The target is the cell division inhibitor SulA from the Terrabacteria group.

Target sequence: MLTVRVETEIDATAERCFDLARSQRAHVQSAVATQERIVSGPAHDLLEPGDEVTFEARHLGKTQQLVARIVEMDRPRSFVDEQVNGAFRTLRHVHRFEGIENGTRMVDELMLEAPFGVAGRIAERLFLGGYMKRFLRSRARHLKRMAESGSGLP

Starting minibinder sequence: DLEEVFKEYDLNEKEKKILKKAVKLKEENGDDDDDNFEVDKDAAKAFLAVFGKKNDKFYFFFYYFFFFD

Folding the sequences together gives this model.
């Protein structure tokens, strides 16, 4: 099992950061660089416990999907989502938001298991840790920009 | 770990050499894996070169890797 942790300091309230992190509209704005999009999700913008969202990305001429579900939430301190269906054997993402003197410390912890037995263990060792950390950092930077810009919060 | 992979997937000498080289390079550069995107990208290519022909599902690992800026 591979664990990745990224911390980001954001000049905005914990409530604002929390709601941006669970916003379907905010995710769409941040996904341009990754060519991801939301294919399916609840009609309400802010995800709640039990909600499932289907993300889709295209690569190598094939469409790939990830179904994630919100499994825990304690607003504005934390929420957790997990893969229901997708590329990994298991995937769990813990989002934490701690108030600090001049804003919020956002912590993203991602826990994953690659599929394919021993070959998956090699992938985890060789590149998945760095890749997922860069992925989380990129998403955190986009969220930080949105939070600090004061743009249309949910 | 490598020896189990070599046996399970019946890797030829070229494939073994590719994987051994990728693991060695990663170990030599492991301290700065956050800032070594090119090393991780090269490792991902090596992995795909060995395993991609054996199972198309291994390509799932790479859509985030090759489209991430």
């Amino acid at each position: 099992m591979l664990t990745v942790r990224v911390e980001t300091e954001i000049d905005a309230t914990a409530e604002r950061c929390f709601d941006l992190a669970r916003s379907q509209r905010a995710h769409v704005q941040s996904a341009v660089a990754t060519q991801e999009r939301i294919v399916s999700g609840p009609a309400h913008d802010l995800l709640e416990p039990g909600d499932e969202v289907t993300f889709e990305a295209r690569h190598l001429g094939k469409t790939q999907q990830l179904v994630a579900r919100i499994v825990e939430m304690d607003r504005p301190r934390s929420f957790v989502d997990e893969q229901v269906n997708g590329a990994f054997r298991t995937l769990r993402h813990v989002h934490r938001f701690e108030g600090i003197e001049n804003g919020t410390r956002m912590v993203d912890e991602l826990m994953l298991e690659a599929p394919f037995g021993v070959a998956g263990r090699i992938a985890e060792r060789l590149f998945l840790g760095g890749y997922m950390k860069r992925f989380l950092r990129s998403r955190a930077r986009h969220l930080k920009r949105m939070a600090e810009s004061g743009s249309g919060l949910p | 770990d490598l020896e189990e992979v070599f046996k399970e997937y019946d890797l030829n000498e070229k494939e073994k050499k590719i994987l051994k080289k990728a693991v060695k390079l990663k170990e030599e550069n492991g301290d700065d894996d956050d800032d070594n995107f090119e090393v991780d990208k090269d490792a991902a290519k090596a992995f795909l070169a060995v395993f991609g022909k054996k199972n198309d599902k291994f390509y799932f690992f790479f859509y985030y890797f090759f489209f991430f800026d």

All structures and binding effects described here are predicted by computation, and none is an experimental measurement.

The first trial introduces p.Glu8Phe, p.Glu27Tyr and p.Phe68Leu into the starting binder, and predicted affinity decreases. The variant cannot be placed reliably on the target. Glu8 and Phe68 only graze the target beforehand, whereas Glu27 forms a salt bridge with target Arg125 that tyrosine cannot reproduce, a possible cause. The starting design remains the template, the best design so far.

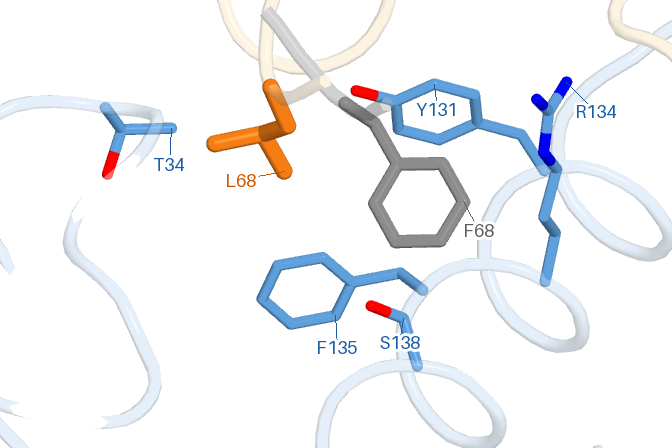
p.Phe68Leu near target Tyr131, Arg134 and Phe135, with the old side chain gray, the new one orange and target residues blue. Here and below, any dashes link polar atoms that lie close in one sampled model; some don't hold up in repeat predictions, and the text doesn't count them.

With p.Ala22Gln and p.Tyr63Ile, computed binding goes down. In the template, Ala22 of helix 2 rests against target Leu126, and Tyr63 of helix 4 against target His59. A larger, polar glutamine may fit poorly beside leucine, but the variant's placement is too uncertain to tell.

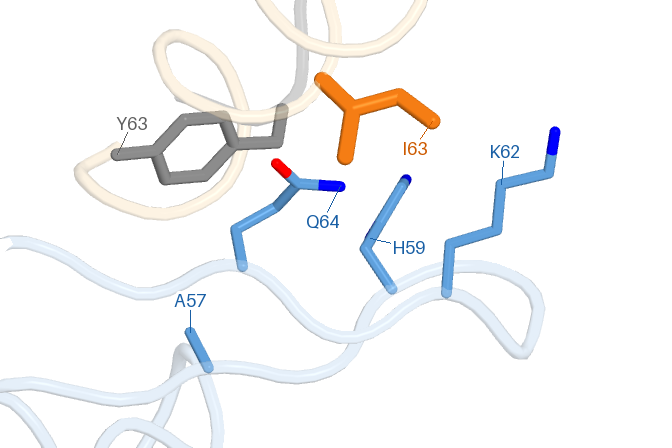
p.Tyr63Ile beside target His59, Lys62 and Gln64.

Three helix 4 mutations, p.Phe58Ile, p.Phe60Asp and p.Phe68Leu, increase predicted affinity greatly. Phe60 lies against target Gln64; aspartate instead makes a backbone hydrogen bond to it and a salt bridge with target Lys62, plausibly a better match for this polar patch. Ile58 keeps target Phe116 but releases Ala119, while Leu68 finds no lasting partner. Binder Phe62 also gains target Phe116 and Ala123. The contributions cannot be separated, and all three mutations enter the template.

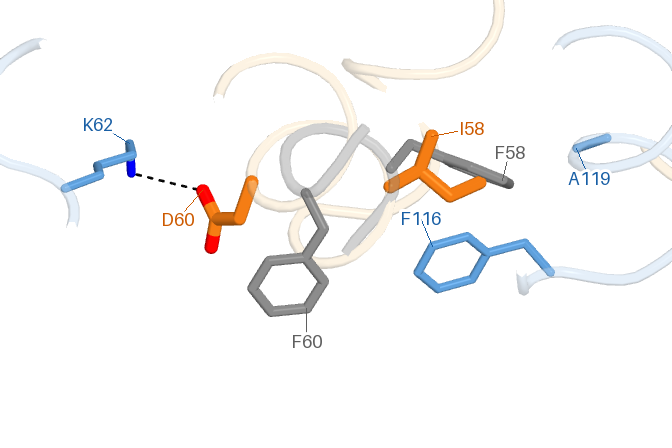
p.Phe60Asp and p.Phe58Ile with target Lys62, Phe116 and Ala119, the old binder superposed on the new pose.

Predicted affinity decreases when p.Glu27Met is combined with p.Asp60Asn. Met27 gives up the salt bridge to target Arg125, and Asn60 merely brushes target Lys62 and Gln64. Asparagine has nearly the shape of aspartate, which suggests that charge holds this contact, although either lost salt bridge could account for the result.

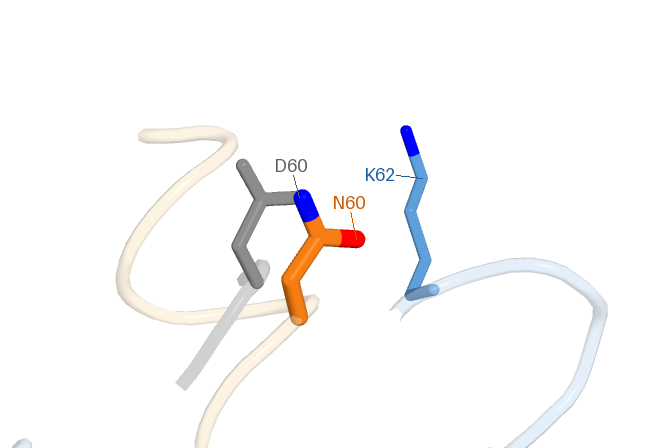
p.Asp60Asn opposite target Lys62.

The next trial makes p.Lys26Ile, p.Ala44Gly and p.Phe61Tyr, and computed binding goes down. Ile26 retains the contact with target Leu126, but glycine removes the methyl group that position 44 presents to target Phe127. Phe61 sits among target Ala87, Phe88, Pro115 and Phe116; tyrosine loses Phe88, perhaps because its hydroxyl is awkward in this nonpolar pocket.

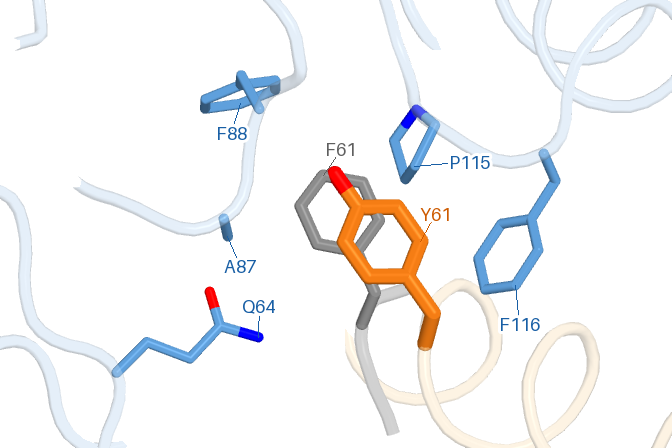
p.Phe61Tyr among target Ala87, Phe88, Pro115 and Phe116.

Computed binding goes up with p.Phe51Leu and p.Tyr63Ser. Leu51, in helix 3, preserves the contact with target Ala119, while Ser63 gives up the tyrosine's contacts with target His59 and Leu60. These changes do not themselves explain the gain. Smaller side chains may let the binder settle differently, since its Leu2, Asp40 and Phe62 now reach target Ile122, Tyr131 and Ala114, respectively. Both mutations are carried forward.

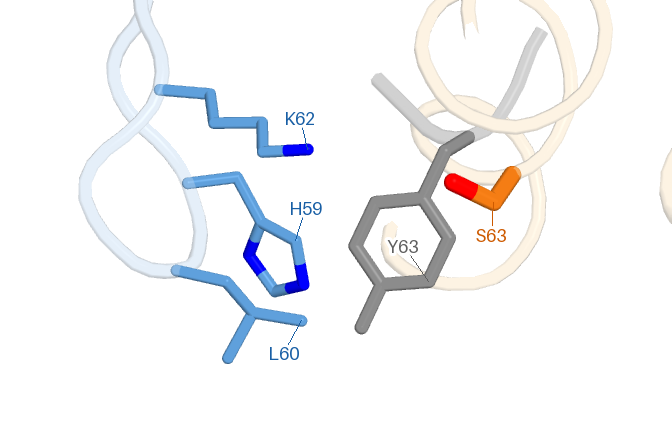
p.Tyr63Ser near target His59, Leu60 and Lys62.

The combination of p.Tyr9Phe, p.Lys26Tyr and p.Asp60Phe decreases predicted affinity. Phe9 still meets target Ala119, and Tyr26 adds contact with target Arg125 and a hydrogen bond to the Leu126 backbone. Phe60 spreads across target His59, Leu60, Lys62 and Gln64, but cannot form the Lys62 salt bridge. Broader contact apparently fails to compensate, though position 60 is not tested alone.

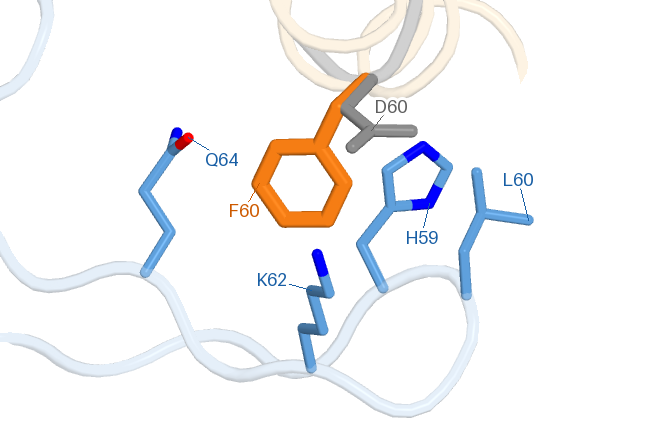
p.Asp60Phe with target His59, Leu60, Lys62 and Gln64.

After p.Ala22Ile and p.Phe61Leu, computed binding goes down sharply. Ile22 touches target Leu126 as alanine does. Leu61 keeps target Ala87, Pro115 and Phe116 but, like tyrosine, loses Phe88. Hydrophobicity alone may be insufficient in this pocket, although the extra bulk at position 22 could also contribute.

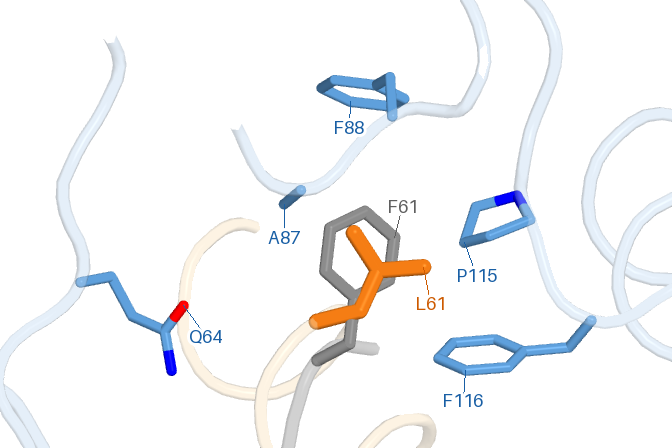
p.Phe61Leu among target Ala87, Phe88, Pro115 and Phe116.

Pairing p.Phe47Tyr with p.Phe62Ile also decreases predicted affinity. Tyr47 keeps most of the phenylalanine's contacts along the target helix and hydrogen-bonds to the Ala119 backbone, but loses Leu126. Phe62 spans target Ala114, Phe116, Ala123 and Phe127, whereas isoleucine reaches only Phe127. The shorter, branched side chain probably leaves this hydrophobic site underfilled.

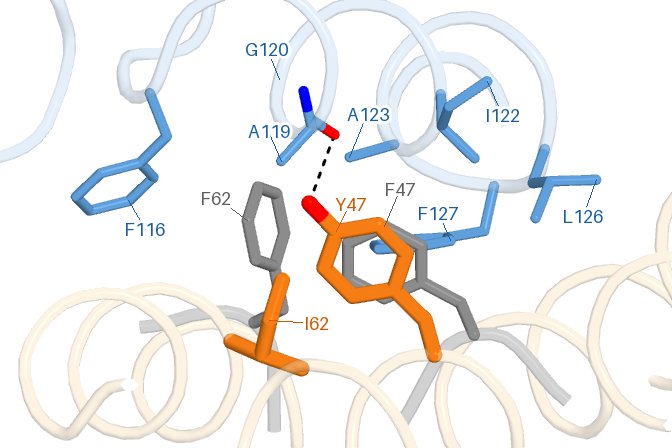
p.Phe47Tyr and p.Phe62Ile with target Phe116, Ala119, Ala123, Leu126 and Phe127.

A large decrease in predicted affinity follows p.Tyr9Val, p.Ala22Phe and p.Phe47Met, and no dependable complex emerges. In the template these positions all face one target helix: Tyr9 at Ala119, Ala22 at Leu126, and Phe47 from Ala119 to Phe127. Removing two rings and inserting another at an alanine site may spoil the fit.

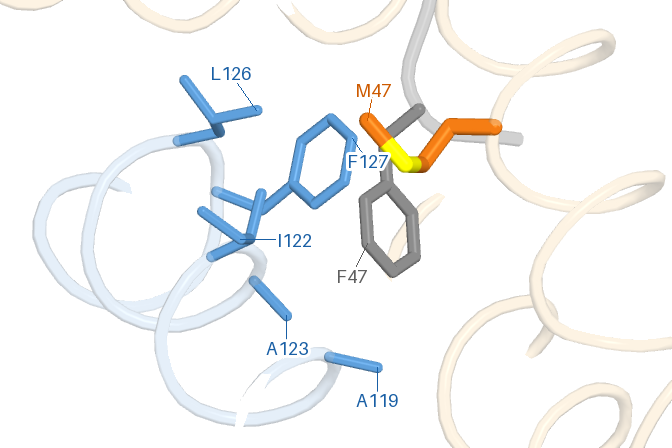
p.Phe47Met against target Ala119, Ile122, Ala123, Leu126 and Phe127.

With p.Asp35Tyr, p.Leu51Gln and p.Phe62Ser, computed binding goes down steeply, again leaving the binder's position uncertain. Asp35, in a loop, has no stable target partner to lose. The likelier causes are the polar replacements for Leu51, which faces target Ala119, and Phe62, which occupies the site between target Phe116 and Phe127.

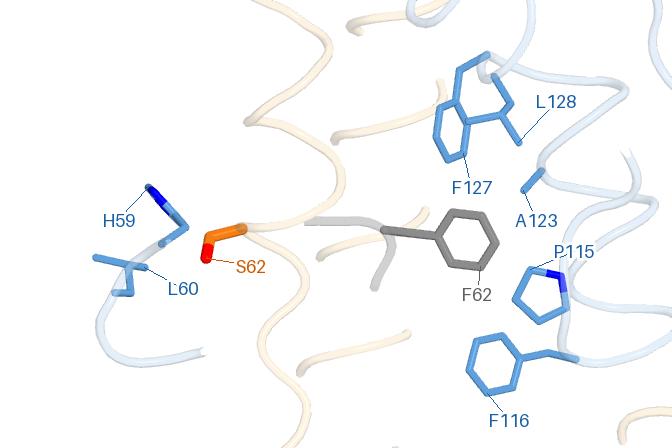
p.Phe62Ser near target Phe116, Ala123 and Phe127, the variant superposed on the earlier design's pose.

In helix 3, p.Asp40Leu and p.Ala43Thr increase predicted affinity. Asp40 holds a charge against target Phe127 and Tyr131; leucine likely suits these rings better and also reaches Gly130. Thr43 keeps the alanine's contact with target Leu126 and adds a hydrogen bond to its backbone. Either could drive the gain, and both join the template.

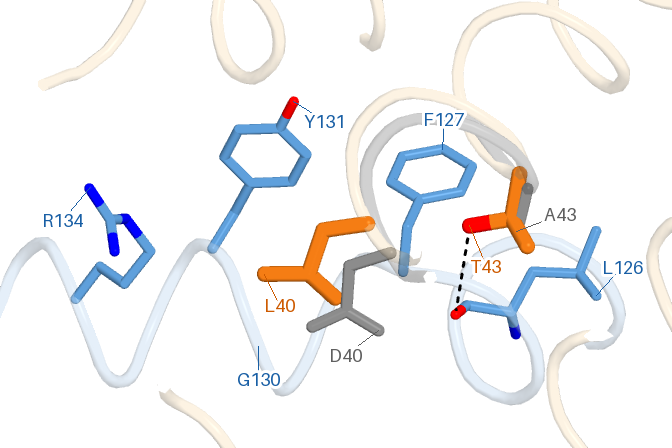
p.Asp40Leu and p.Ala43Thr beside target Leu126, Phe127, Gly130 and Tyr131.

Replacing three phenylalanines through p.Phe37Leu, p.Phe65Ile and p.Phe66Met makes computed binding go up. Leu37 retains target Arg134 but loses Tyr131, and Ile65 retains target Leu128, Tyr131 and Met132 but loses Phe88. Flexible Met66 settles against Tyr131, which its predecessor only skims. Binder Phe62 trades target Ala114 for Leu128, and the Thr43 hydrogen bond disappears. Repacking around Tyr131 may explain the net gain. The template takes all three mutations.

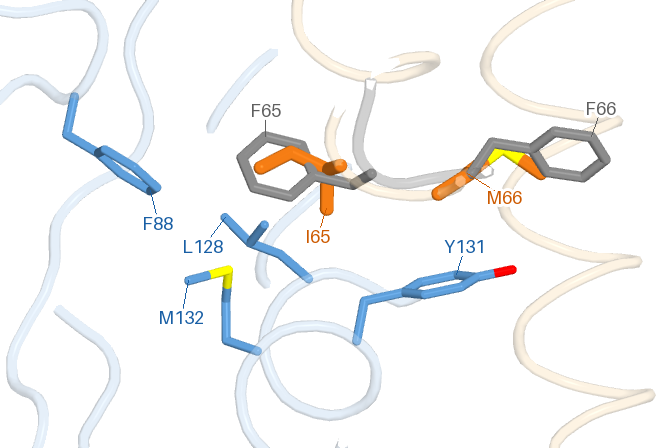
p.Phe65Ile and p.Phe66Met with target Phe88, Leu128, Tyr131 and Met132.

Predicted affinity decreases markedly with p.Phe61Tyr, p.Phe62Ile and p.Tyr64Ser. As before, Tyr61 loses target Phe88 and Ile62 retains only target Phe127. Ser64 hydrogen-bonds to target Gln64 but abandons the tyrosine's contacts with Ala57 and His59. The recurring losses support the inference that both phenylalanines anchor helix 4.

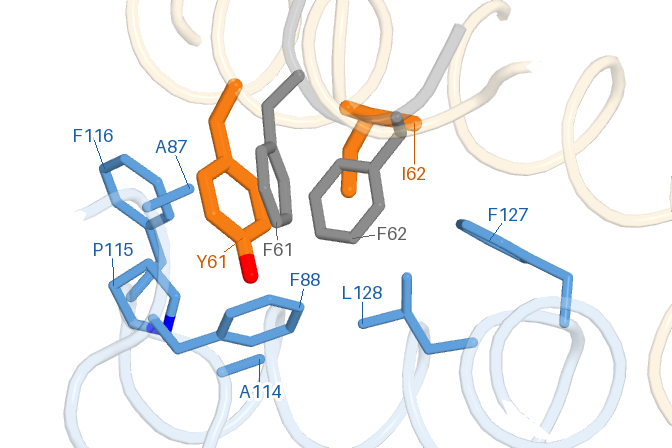
p.Phe61Tyr and p.Phe62Ile among target Ala87, Phe88, Phe116 and Phe127.

The mutations p.Glu27Asp, p.Asp33Glu and p.Leu37Arg leave predicted affinity essentially unchanged. Asp27 preserves the salt bridge with target Arg125, while loop position 33 loses only a marginal contact with target Lys133. Arg37 still lies along target Arg134 despite their like charges, and the Thr43 hydrogen bond returns. Small effects may cancel, and the template is kept.

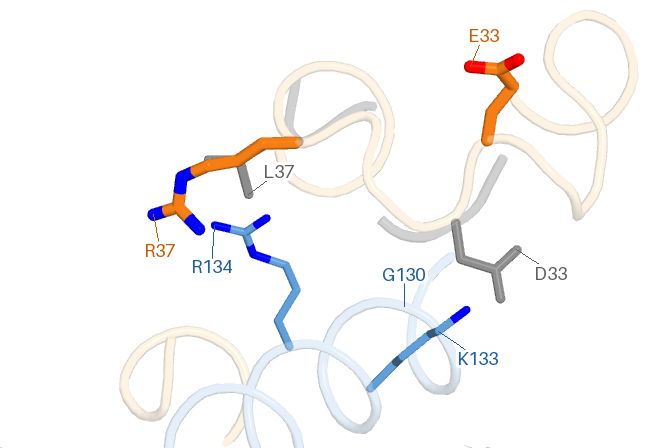
p.Leu37Arg and p.Asp33Glu near target Lys133 and Arg134.

With p.Glu27Lys, p.Leu40Phe and p.Phe61His, computed binding goes down substantially. Charge reversal at position 27 removes the salt bridge with target Arg125, and Phe40 keeps target Phe127 and Tyr131 but loses Gly130. His61 hydrogen-bonds to the backbone of target Ala87 yet, like the other replacements here, misses Phe88. Each loss may contribute.

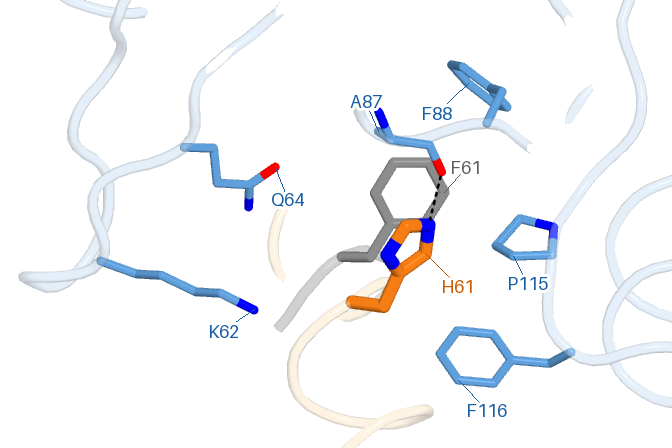
p.Phe61His among target Ala87, Phe88, Pro115 and Phe116.

The best design is the template completed by p.Phe37Leu, p.Phe65Ile and p.Phe66Met, which also carries p.Asp40Leu, p.Ala43Thr, p.Phe51Leu, p.Phe58Ile, p.Phe60Asp, p.Tyr63Ser and p.Phe68Leu. Its interface is modelled confidently, and its predicted affinity is far above that of the starting binder.

Final sequence: DLEEVFKEYDLNEKEKKILKKAVKLKEENGDDDDDNLEVLKDTAKAFLAVLGKKNDKIYDFFSYIMFLD

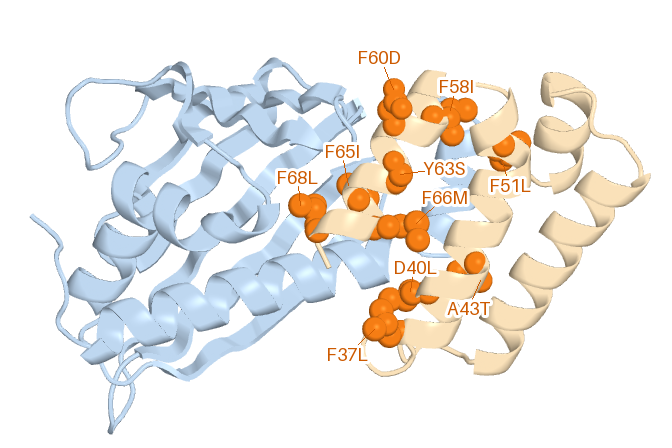
The final complex, with the target pale blue, the binder pale orange and side chains that differ from the start as orange spheres.

The predictions favor a hydrophobic core with charge pairing at its edges, although every position is judged from combined mutations. Phenylalanine appears to suit three binder positions: 47 along target Ala119 to Phe127, 61 in the pocket of target Ala87, Phe88, Pro115 and Phe116, and 62 between target Phe116 and Leu128. Around these, the models favor nonaromatic hydrophobic side chains at binder positions 40, 65 and 66 against target Tyr131, at 51 against Ala119 and at 58 against Phe116. Small residues fit at binder positions 22 and 63, as does threonine at 43. At the edges, the preferred design has aspartate at 60 for target Lys62 and an acid at 27 for target Arg125, where either glutamate or aspartate seems to serve.

The changes to avoid, according to these predictions, are replacing the three core phenylalanines, enlarging binder Ala22, and neutralizing or reversing either acid. A new hydrogen bond does not appear to repay lost hydrophobic packing in the core.